# Nanobody variants against peptidyl-tRNA hydrolase

Target, peptidyl-tRNA hydrolase: MKQVIVVRSDLKIGKGKLSAHVAHASLEGYKLAKAKDAEIVGEWEREGQKKVVVKVKDEAEMLELYEQAKRARVPCALIRDAGLTQIAPGTITALAVGPWTDAEVDRLTGHLKLL

Starting nanobody: QVQLQESGGGLVQPGGSLRLSCAASGFTFSDDKMYWVRQAPEKGLEWVSTIEPDGRETYYADSVKGRFTVSRDNAKNTLYLQMNSLKPEDAAQYYCAKLDWRGRVVVESYRGQGTQVTVSS

The site comprises a target strand, Leu78 to Arg80, and neighbouring helices and loops. The nanobody's CDR3 forms backbone hydrogen bonds with the strand, while its Tyr35, Leu45 and Trp47 rest on the target helix spanning Glu59 to Glu67. Binder Lys33 and Asp62 form salt bridges with target Glu59 and Lys57, respectively.

All structures and binding outcomes here are computed predictions, not measurements. Each design mutates the best binder so far, called the parent. Numbering is sequential along each chain and follows no antibody scheme.

## Trp101Phe and Arg104Gly

In CDR3, Trp101 lies against target Leu78, Ile79, Arg80 and Ile92, while Arg104 touches target His24, Ile79 and Arg80 and pairs with the Arg80 backbone. The design scores far below the parent and has no reliable pose. Glycine may loosen the backbone pairing, but this design cannot separate the two mutations.

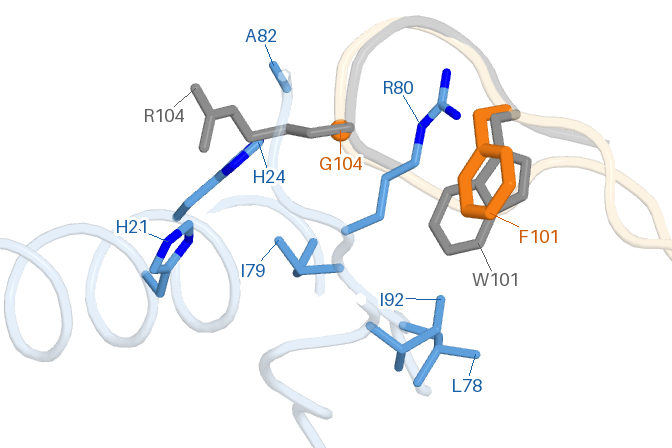
Trp101Phe and Arg104Gly near target His24, Arg80 and Ile92, with old side chains gray, new ones orange and target residues blue. Each close-up shows one of several predicted models, with close polar atoms joined by dashes; the discussion ignores those that don't recur across predictions.

## Val106Ile and Ser109Ile

Val106 in CDR3 contacts target Tyr66 and Leu78 and pairs with the Leu78 backbone; Ser109 hydrogen-bonds to target Lys70. This design is predicted to bind better and becomes the parent. Ile106 keeps the same contacts, and Ile109 settles against target Tyr66 and Glu67. Binder Tyr35 gains a hydrogen bond to target Glu59, and binder Arg111 a salt bridge to target Glu67. Greater nonpolar burial around Tyr66 may contribute.

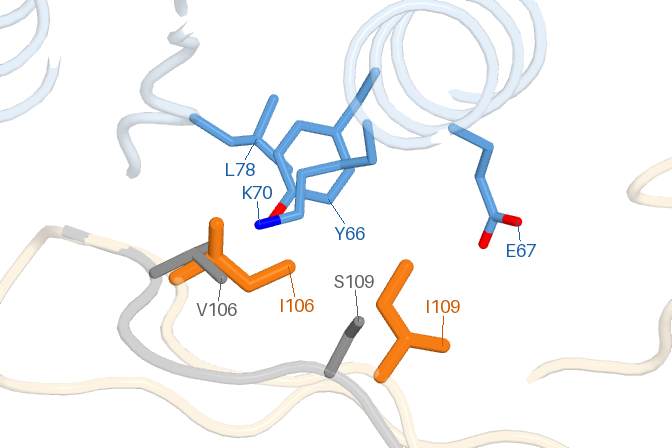
Val106Ile and Ser109Ile with target Tyr66, Glu67, Lys70 and Leu78.

## Trp101Asp

Aspartate replaces the tryptophan covering the target strand and Ile92. Predicted binding falls sharply, and no dependable pose emerges. A small, charged side chain probably cannot cover this largely nonpolar patch.

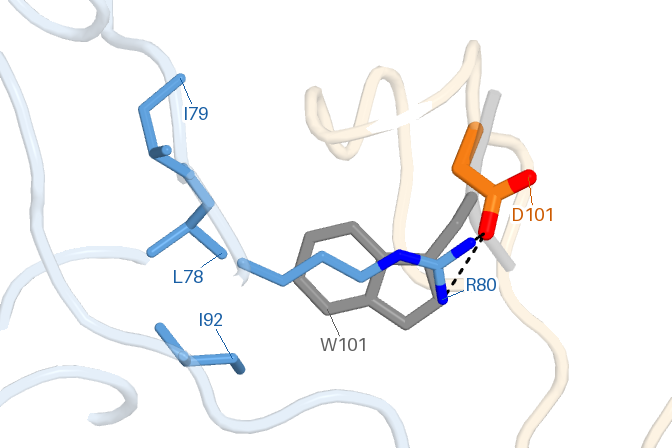
Trp101Asp with target Leu78, Ile79, Arg80 and Ile92.

## Asp31Asn and Arg104Ser

Asp31 in CDR1 only grazes target Pro89, whereas Arg104 contacts target His24, Ile79, Arg80 and Ala82. The design scores about level with the parent, which is retained. Ser104 preserves the backbone pairing with target Arg80 and also hydrogen-bonds to that backbone through its side chain. The pairing may therefore matter more than arginine's reach or charge.

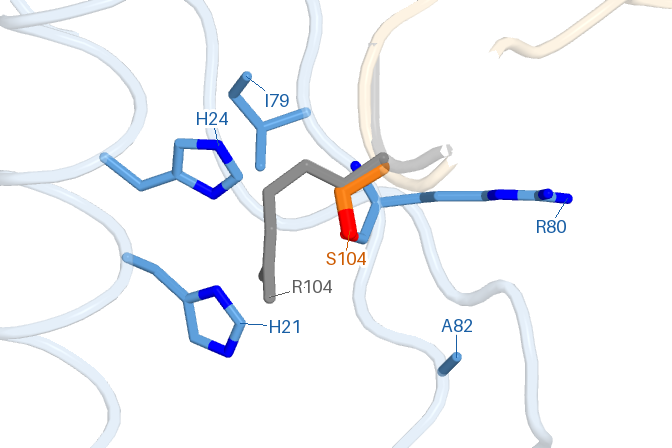
Arg104Ser with target His24, Ile79, Arg80 and Ala82.

## Ser30Lys and Ile106Val

Ser30 in CDR1 has no lasting target contact, and Ile106 sits against target Tyr66 and Leu78. Together the mutations are predicted to diminish binding. Lys30 finds no stable partner and Val106 keeps the same ones, but binder Trp101 loses its packing with target Leu78, as does binder Arg104 with target Ile79 and Arg80. The loop may be seated less snugly.

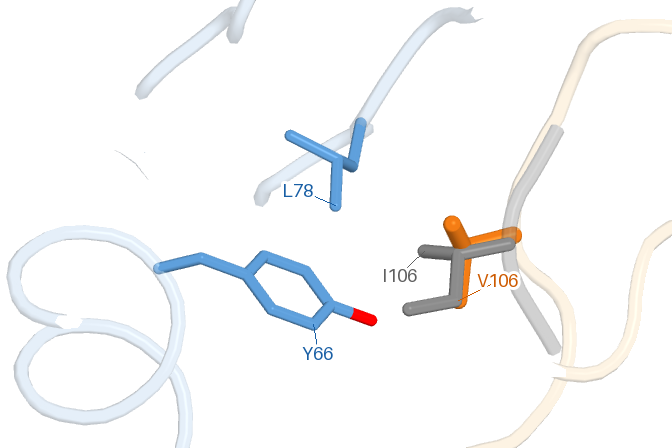
Ile106Val with target Tyr66 and Leu78.

## Asp31Leu and Tyr35Glu

Both positions are in CDR1, where Asp31 brushes target Pro89 and Tyr35 lies against target Leu63 and Glu59, hydrogen-bonding to the latter. The design is predicted to bind far worse, and its placement is uncertain. Glu35 would plausibly repel target Glu59 and cover Leu63 poorly, although the mutation at 31 may also contribute.

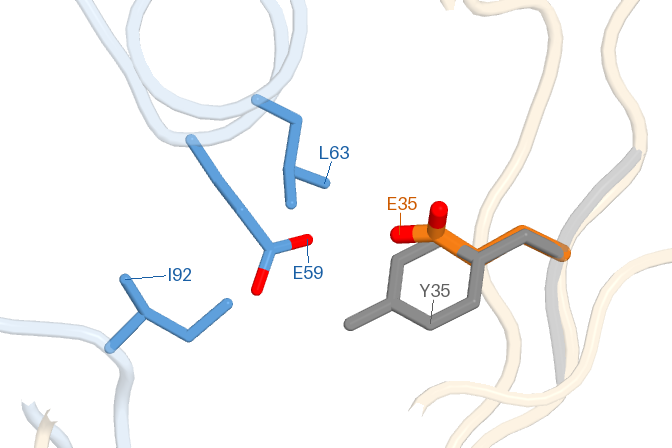
Tyr35Glu laid onto the parent's pose, with target Glu59, Leu63 and Ile92.

## Arg56Ser and Arg104Glu

Arg56 in CDR2 makes no consistent contact, while Arg104 spans the target's strand, His24 and Ala82. The pair scores far below the parent and yields no trustworthy pose. Both mutations make the binder more negative, which may suit this glutamate-rich site poorly.

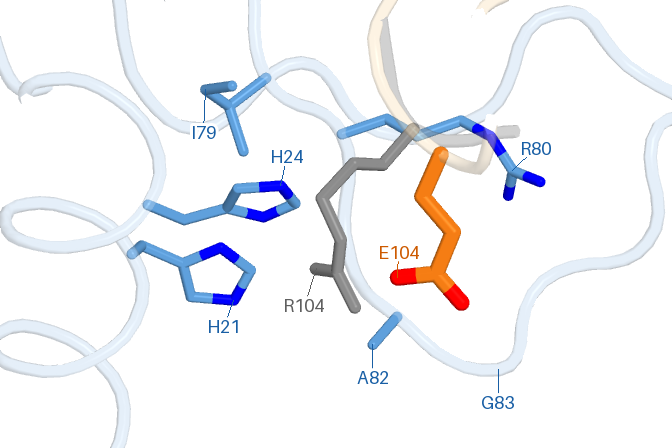
Arg104Glu with target His21, His24, Arg80 and Ala82.

## Gly103Asp and Ile106Ala

The backbone of Gly103 in CDR3 hydrogen-bonds to target Arg80, and Ile106 contacts target Tyr66 and Leu78. These mutations are predicted to boost binding, and both are carried forward. The new residues keep those contacts, although binder Trp47 loses packing with target Glu67, and binder Arg104 with target Ile79 and Arg80. Asp103 might complement the charge of Arg80, but no salt bridge appears, and the contacts do not explain the gain.

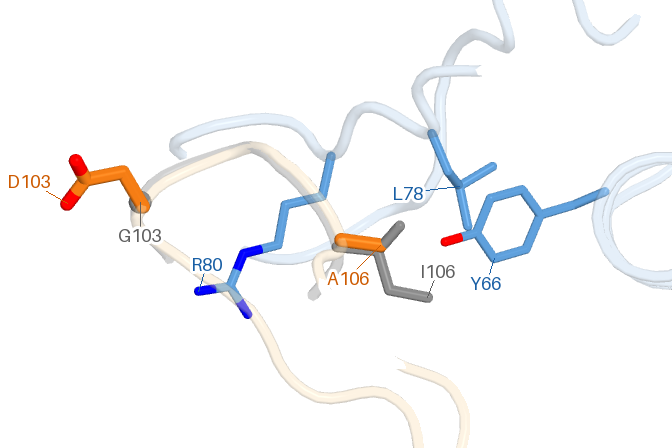
Gly103Asp and Ile106Ala with target Tyr66, Leu78 and Arg80.

## Trp101Phe

Trp101, still against target Leu78, Ile79, Arg80 and Ile92, now becomes phenylalanine with no accompanying mutation. Predicted binding is essentially unchanged, and the parent stays. Phe101 touches only target Arg80 and Ile92, and binder Trp47 regains target Glu67. A smaller aromatic ring seems sufficient, which points toward Arg104Gly as the liability in the first design, although the parent differs.

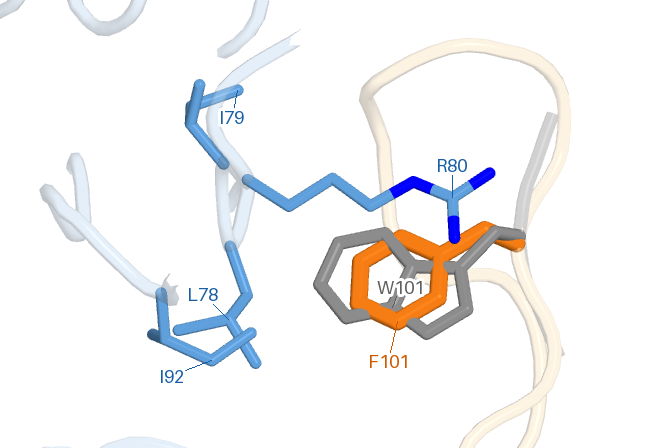
Trp101Phe with target Leu78, Ile79, Arg80 and Ile92.

## Ala106Thr

Ala106 nestles against target Tyr66 and Leu78 and pairs with the Leu78 backbone. With threonine, the design scores far below the parent. Thr106 only skims target Leu32, Tyr66 and Cys76, binder Val105 takes over the Leu78 pairing, and binder Asp103 loses its bond to target Arg80. Because the similarly shaped valine holds the pairing in earlier designs, the hydroxyl is the likely cause of this slip in register.

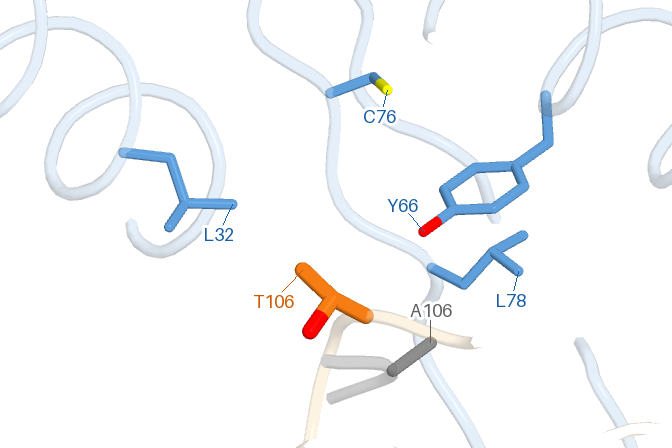
Ala106Thr with target Leu32, Tyr66, Cys76 and Leu78.

## Tyr35Gly and Arg104Leu

In this parent, Tyr35 rests on target Leu63, while Arg104 touches target His24 and hydrogen-bonds to target His21 and the Arg80 backbone. A large loss of binding is predicted, with no well-defined pose. Glycine offers Leu63 no cover, and leucine cannot form side-chain hydrogen bonds; either could be responsible.

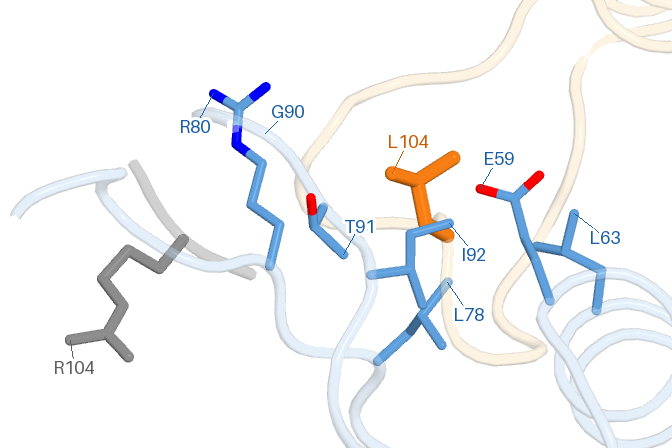
Arg104Leu, with the variant laid onto the parent's pose and target Leu78, Arg80 and Ile92 among the residues drawn.

## Trp101Leu and Val105Thr

Trp101 covers the target strand and Ile92, and Val105, also in CDR3, leans on target Glu28. The design is predicted to bind far worse and cannot be placed reliably. Leucine may be a poor substitute for a flat ring, though the added polarity at 105 could also matter.

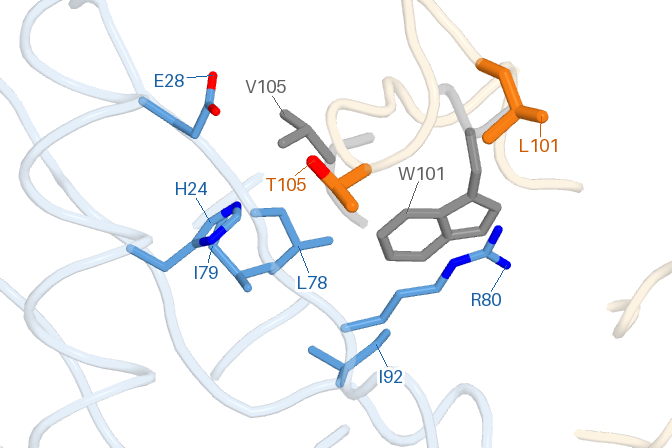
Trp101Leu and Val105Thr laid onto the parent's pose, with target Glu28, Arg80 and Ile92.

## Trp101Gln and Val105Tyr

Glutamine replaces the ring over the target strand, and tyrosine replaces the valine beside target Glu28. The result scores far below the parent. In a shifted pose, Gln101 scarcely reaches target Arg80, while Tyr105 pairs with that residue's backbone and contacts target His24 and Ala82. Binder Arg102 gains a salt bridge to target Glu28, but binder Asp103 approaches the same negative charge. Moving aromatic bulk from 101 to 105 probably displaces the loop.

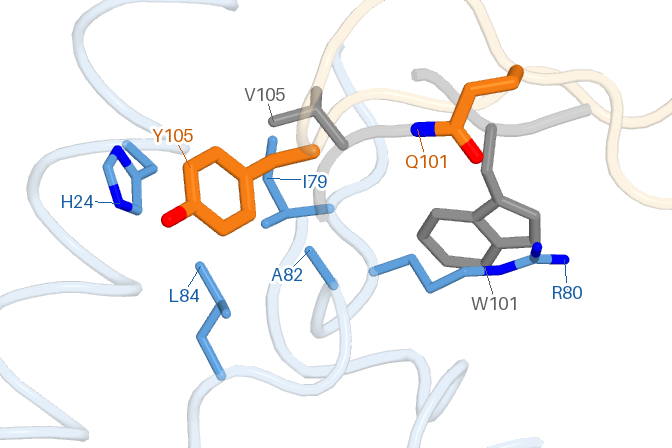
Trp101Gln and Val105Tyr, with the parent laid onto the new pose near target His24, Arg80 and Ala82.

## Asp103Gly and Glu108Pro

Asp103 bonds through its backbone to target Arg80, and Glu108, later in CDR3, makes marginal contact with target Lys70. The mutations are predicted to diminish binding greatly. Gly103 keeps the hydrogen bond, and Pro108 has no persistent contact. Binder Ala106 loses target Tyr66, and binder Glu46 comes close to the like-charged target Glu64. Proline may distort the loop, although losing the aspartate could also count.

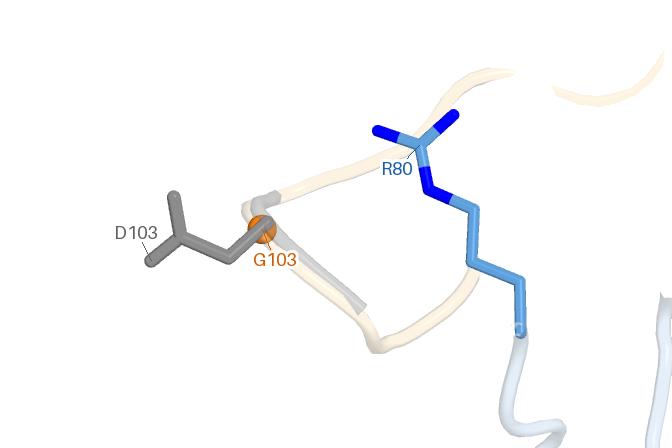
Asp103Gly with target Arg80.

## Arg104Gln and Ala106Ser

Arg104 and Ala106 pair with the backbones of target Arg80 and Leu78, respectively. This design scores far below the parent. Both pairings disappear: Gln104 only grazes the strand, Ser106 has no stable contact, and binder Val107 moves onto target Tyr66 and Leu78. The rearrangement echoes Ala106Thr and suggests that a hydroxyl suits position 106 poorly, though glutamine may share the blame.

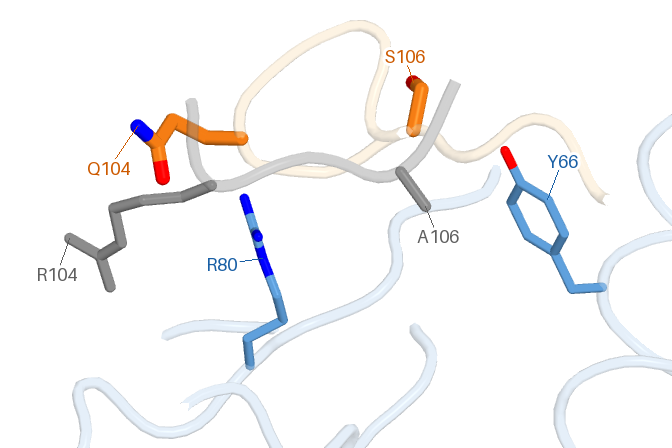
Arg104Gln and Ala106Ser, with the parent laid onto the new pose near target Tyr66 and Arg80.

## Trp101Thr

Threonine replaces the tryptophan lying across target Leu78 to Arg80 and Ile92. The design is predicted to bind far worse, and its pose is unresolved. As with aspartate, the likely cause is the missing aromatic face.

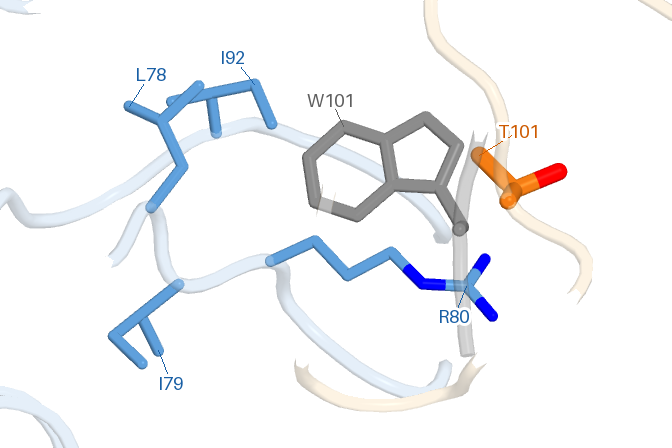
Trp101Thr with target Leu78, Ile79, Arg80 and Ile92.

## Tyr35Ile and Arg104Lys

Tyr35 contacts target Leu63, and Arg104 engages target His21, His24 and Arg80. Predicted binding drops steeply, with no credible pose. Keeping hydrophobicity at 35 and positive charge at 104 is apparently not enough, so shape or hydrogen bonding may matter at one or both.

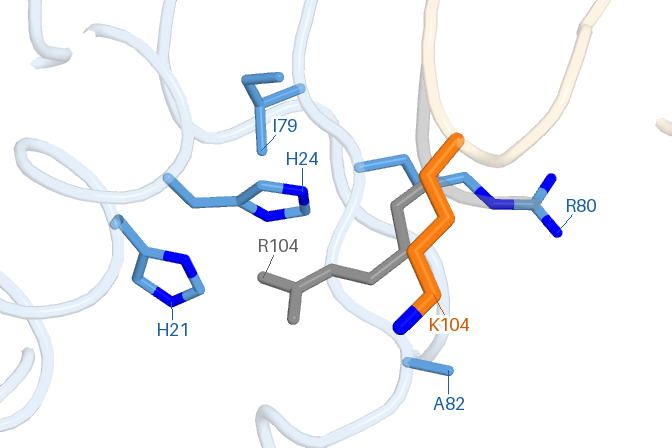
Arg104Lys with target His21, His24 and Arg80.

## Ala106Leu

Leucine replaces the alanine that touches target Tyr66 and Leu78. The design scores above the parent and replaces it. Leu106 keeps both contacts and the Leu78 backbone pairing, and binder Trp47 regains target Glu67. Leucine probably fills this nonpolar site more fully, although the earlier gain with Gly103Asp and Ile106Ala cautions against ranking by size alone.

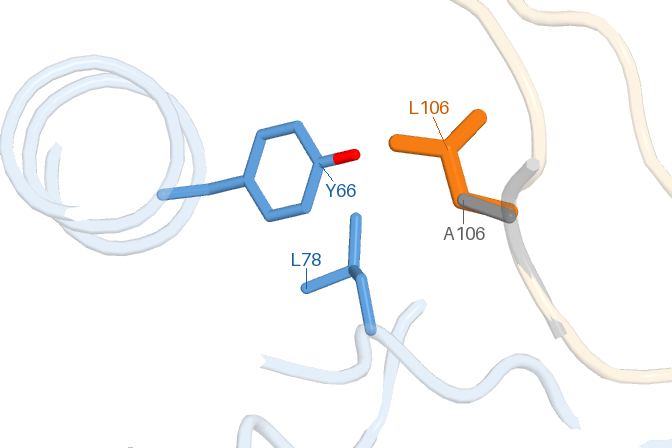
Ala106Leu with target Tyr66 and Leu78.

## Gly103Asp, Val106Leu and Ser109Ile combined

The best design carries these three mutations relative to the starting nanobody and is predicted to bind far better, with a confidently modelled interface.

Its sequence: QVQLQESGGGLVQPGGSLRLSCAASGFTFSDDKMYWVRQAPEKGLEWVSTIEPDGRETYYADSVKGRFTVSRDNAKNTLYLQMNSLKPEDAAQYYCAKLDWRDRVLVEIYRGQGTQVTVSS

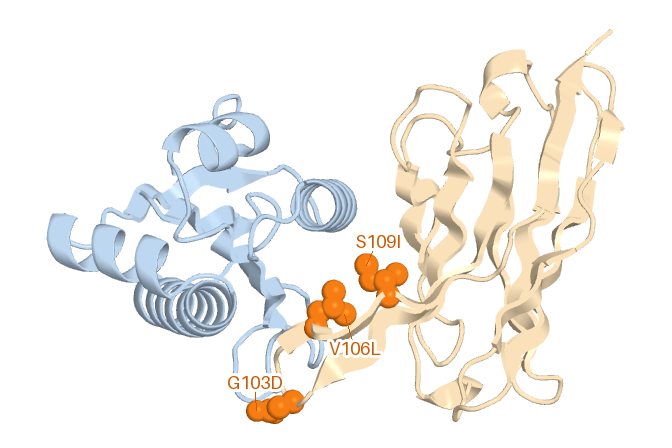
The final complex, with the target pale blue, the binder pale orange and side chains that differ from the start as orange spheres.

The predictions favor a CDR3 held in register with the target strand, with binder positions 104 and 106 paired to target Arg80 and Leu78. Position 101 calls for an aromatic ring, tryptophan or phenylalanine, over target Arg80 and Ile92. Position 106 calls for a nonpolar side chain against target Tyr66 and Leu78, with leucine ahead of alanine. Arginine suits 104, where serine also appears tolerated. Asp103 and Ile109 belong to favored designs, though neither is tested alone. Along the target helix and adjoining loop, the best design keeps the packing of binder Tyr35, Leu45 and Trp47, flanked by salt bridges from binder Lys33, Asp62 and Arg111.

The predictions most clearly disfavor small polar residues at 101 and a hydroxyl at 106. On the weaker evidence of paired mutations, they also argue against replacing Tyr35 or Val105, putting proline at 108, or placing glycine, glutamate, leucine, glutamine or lysine at 104.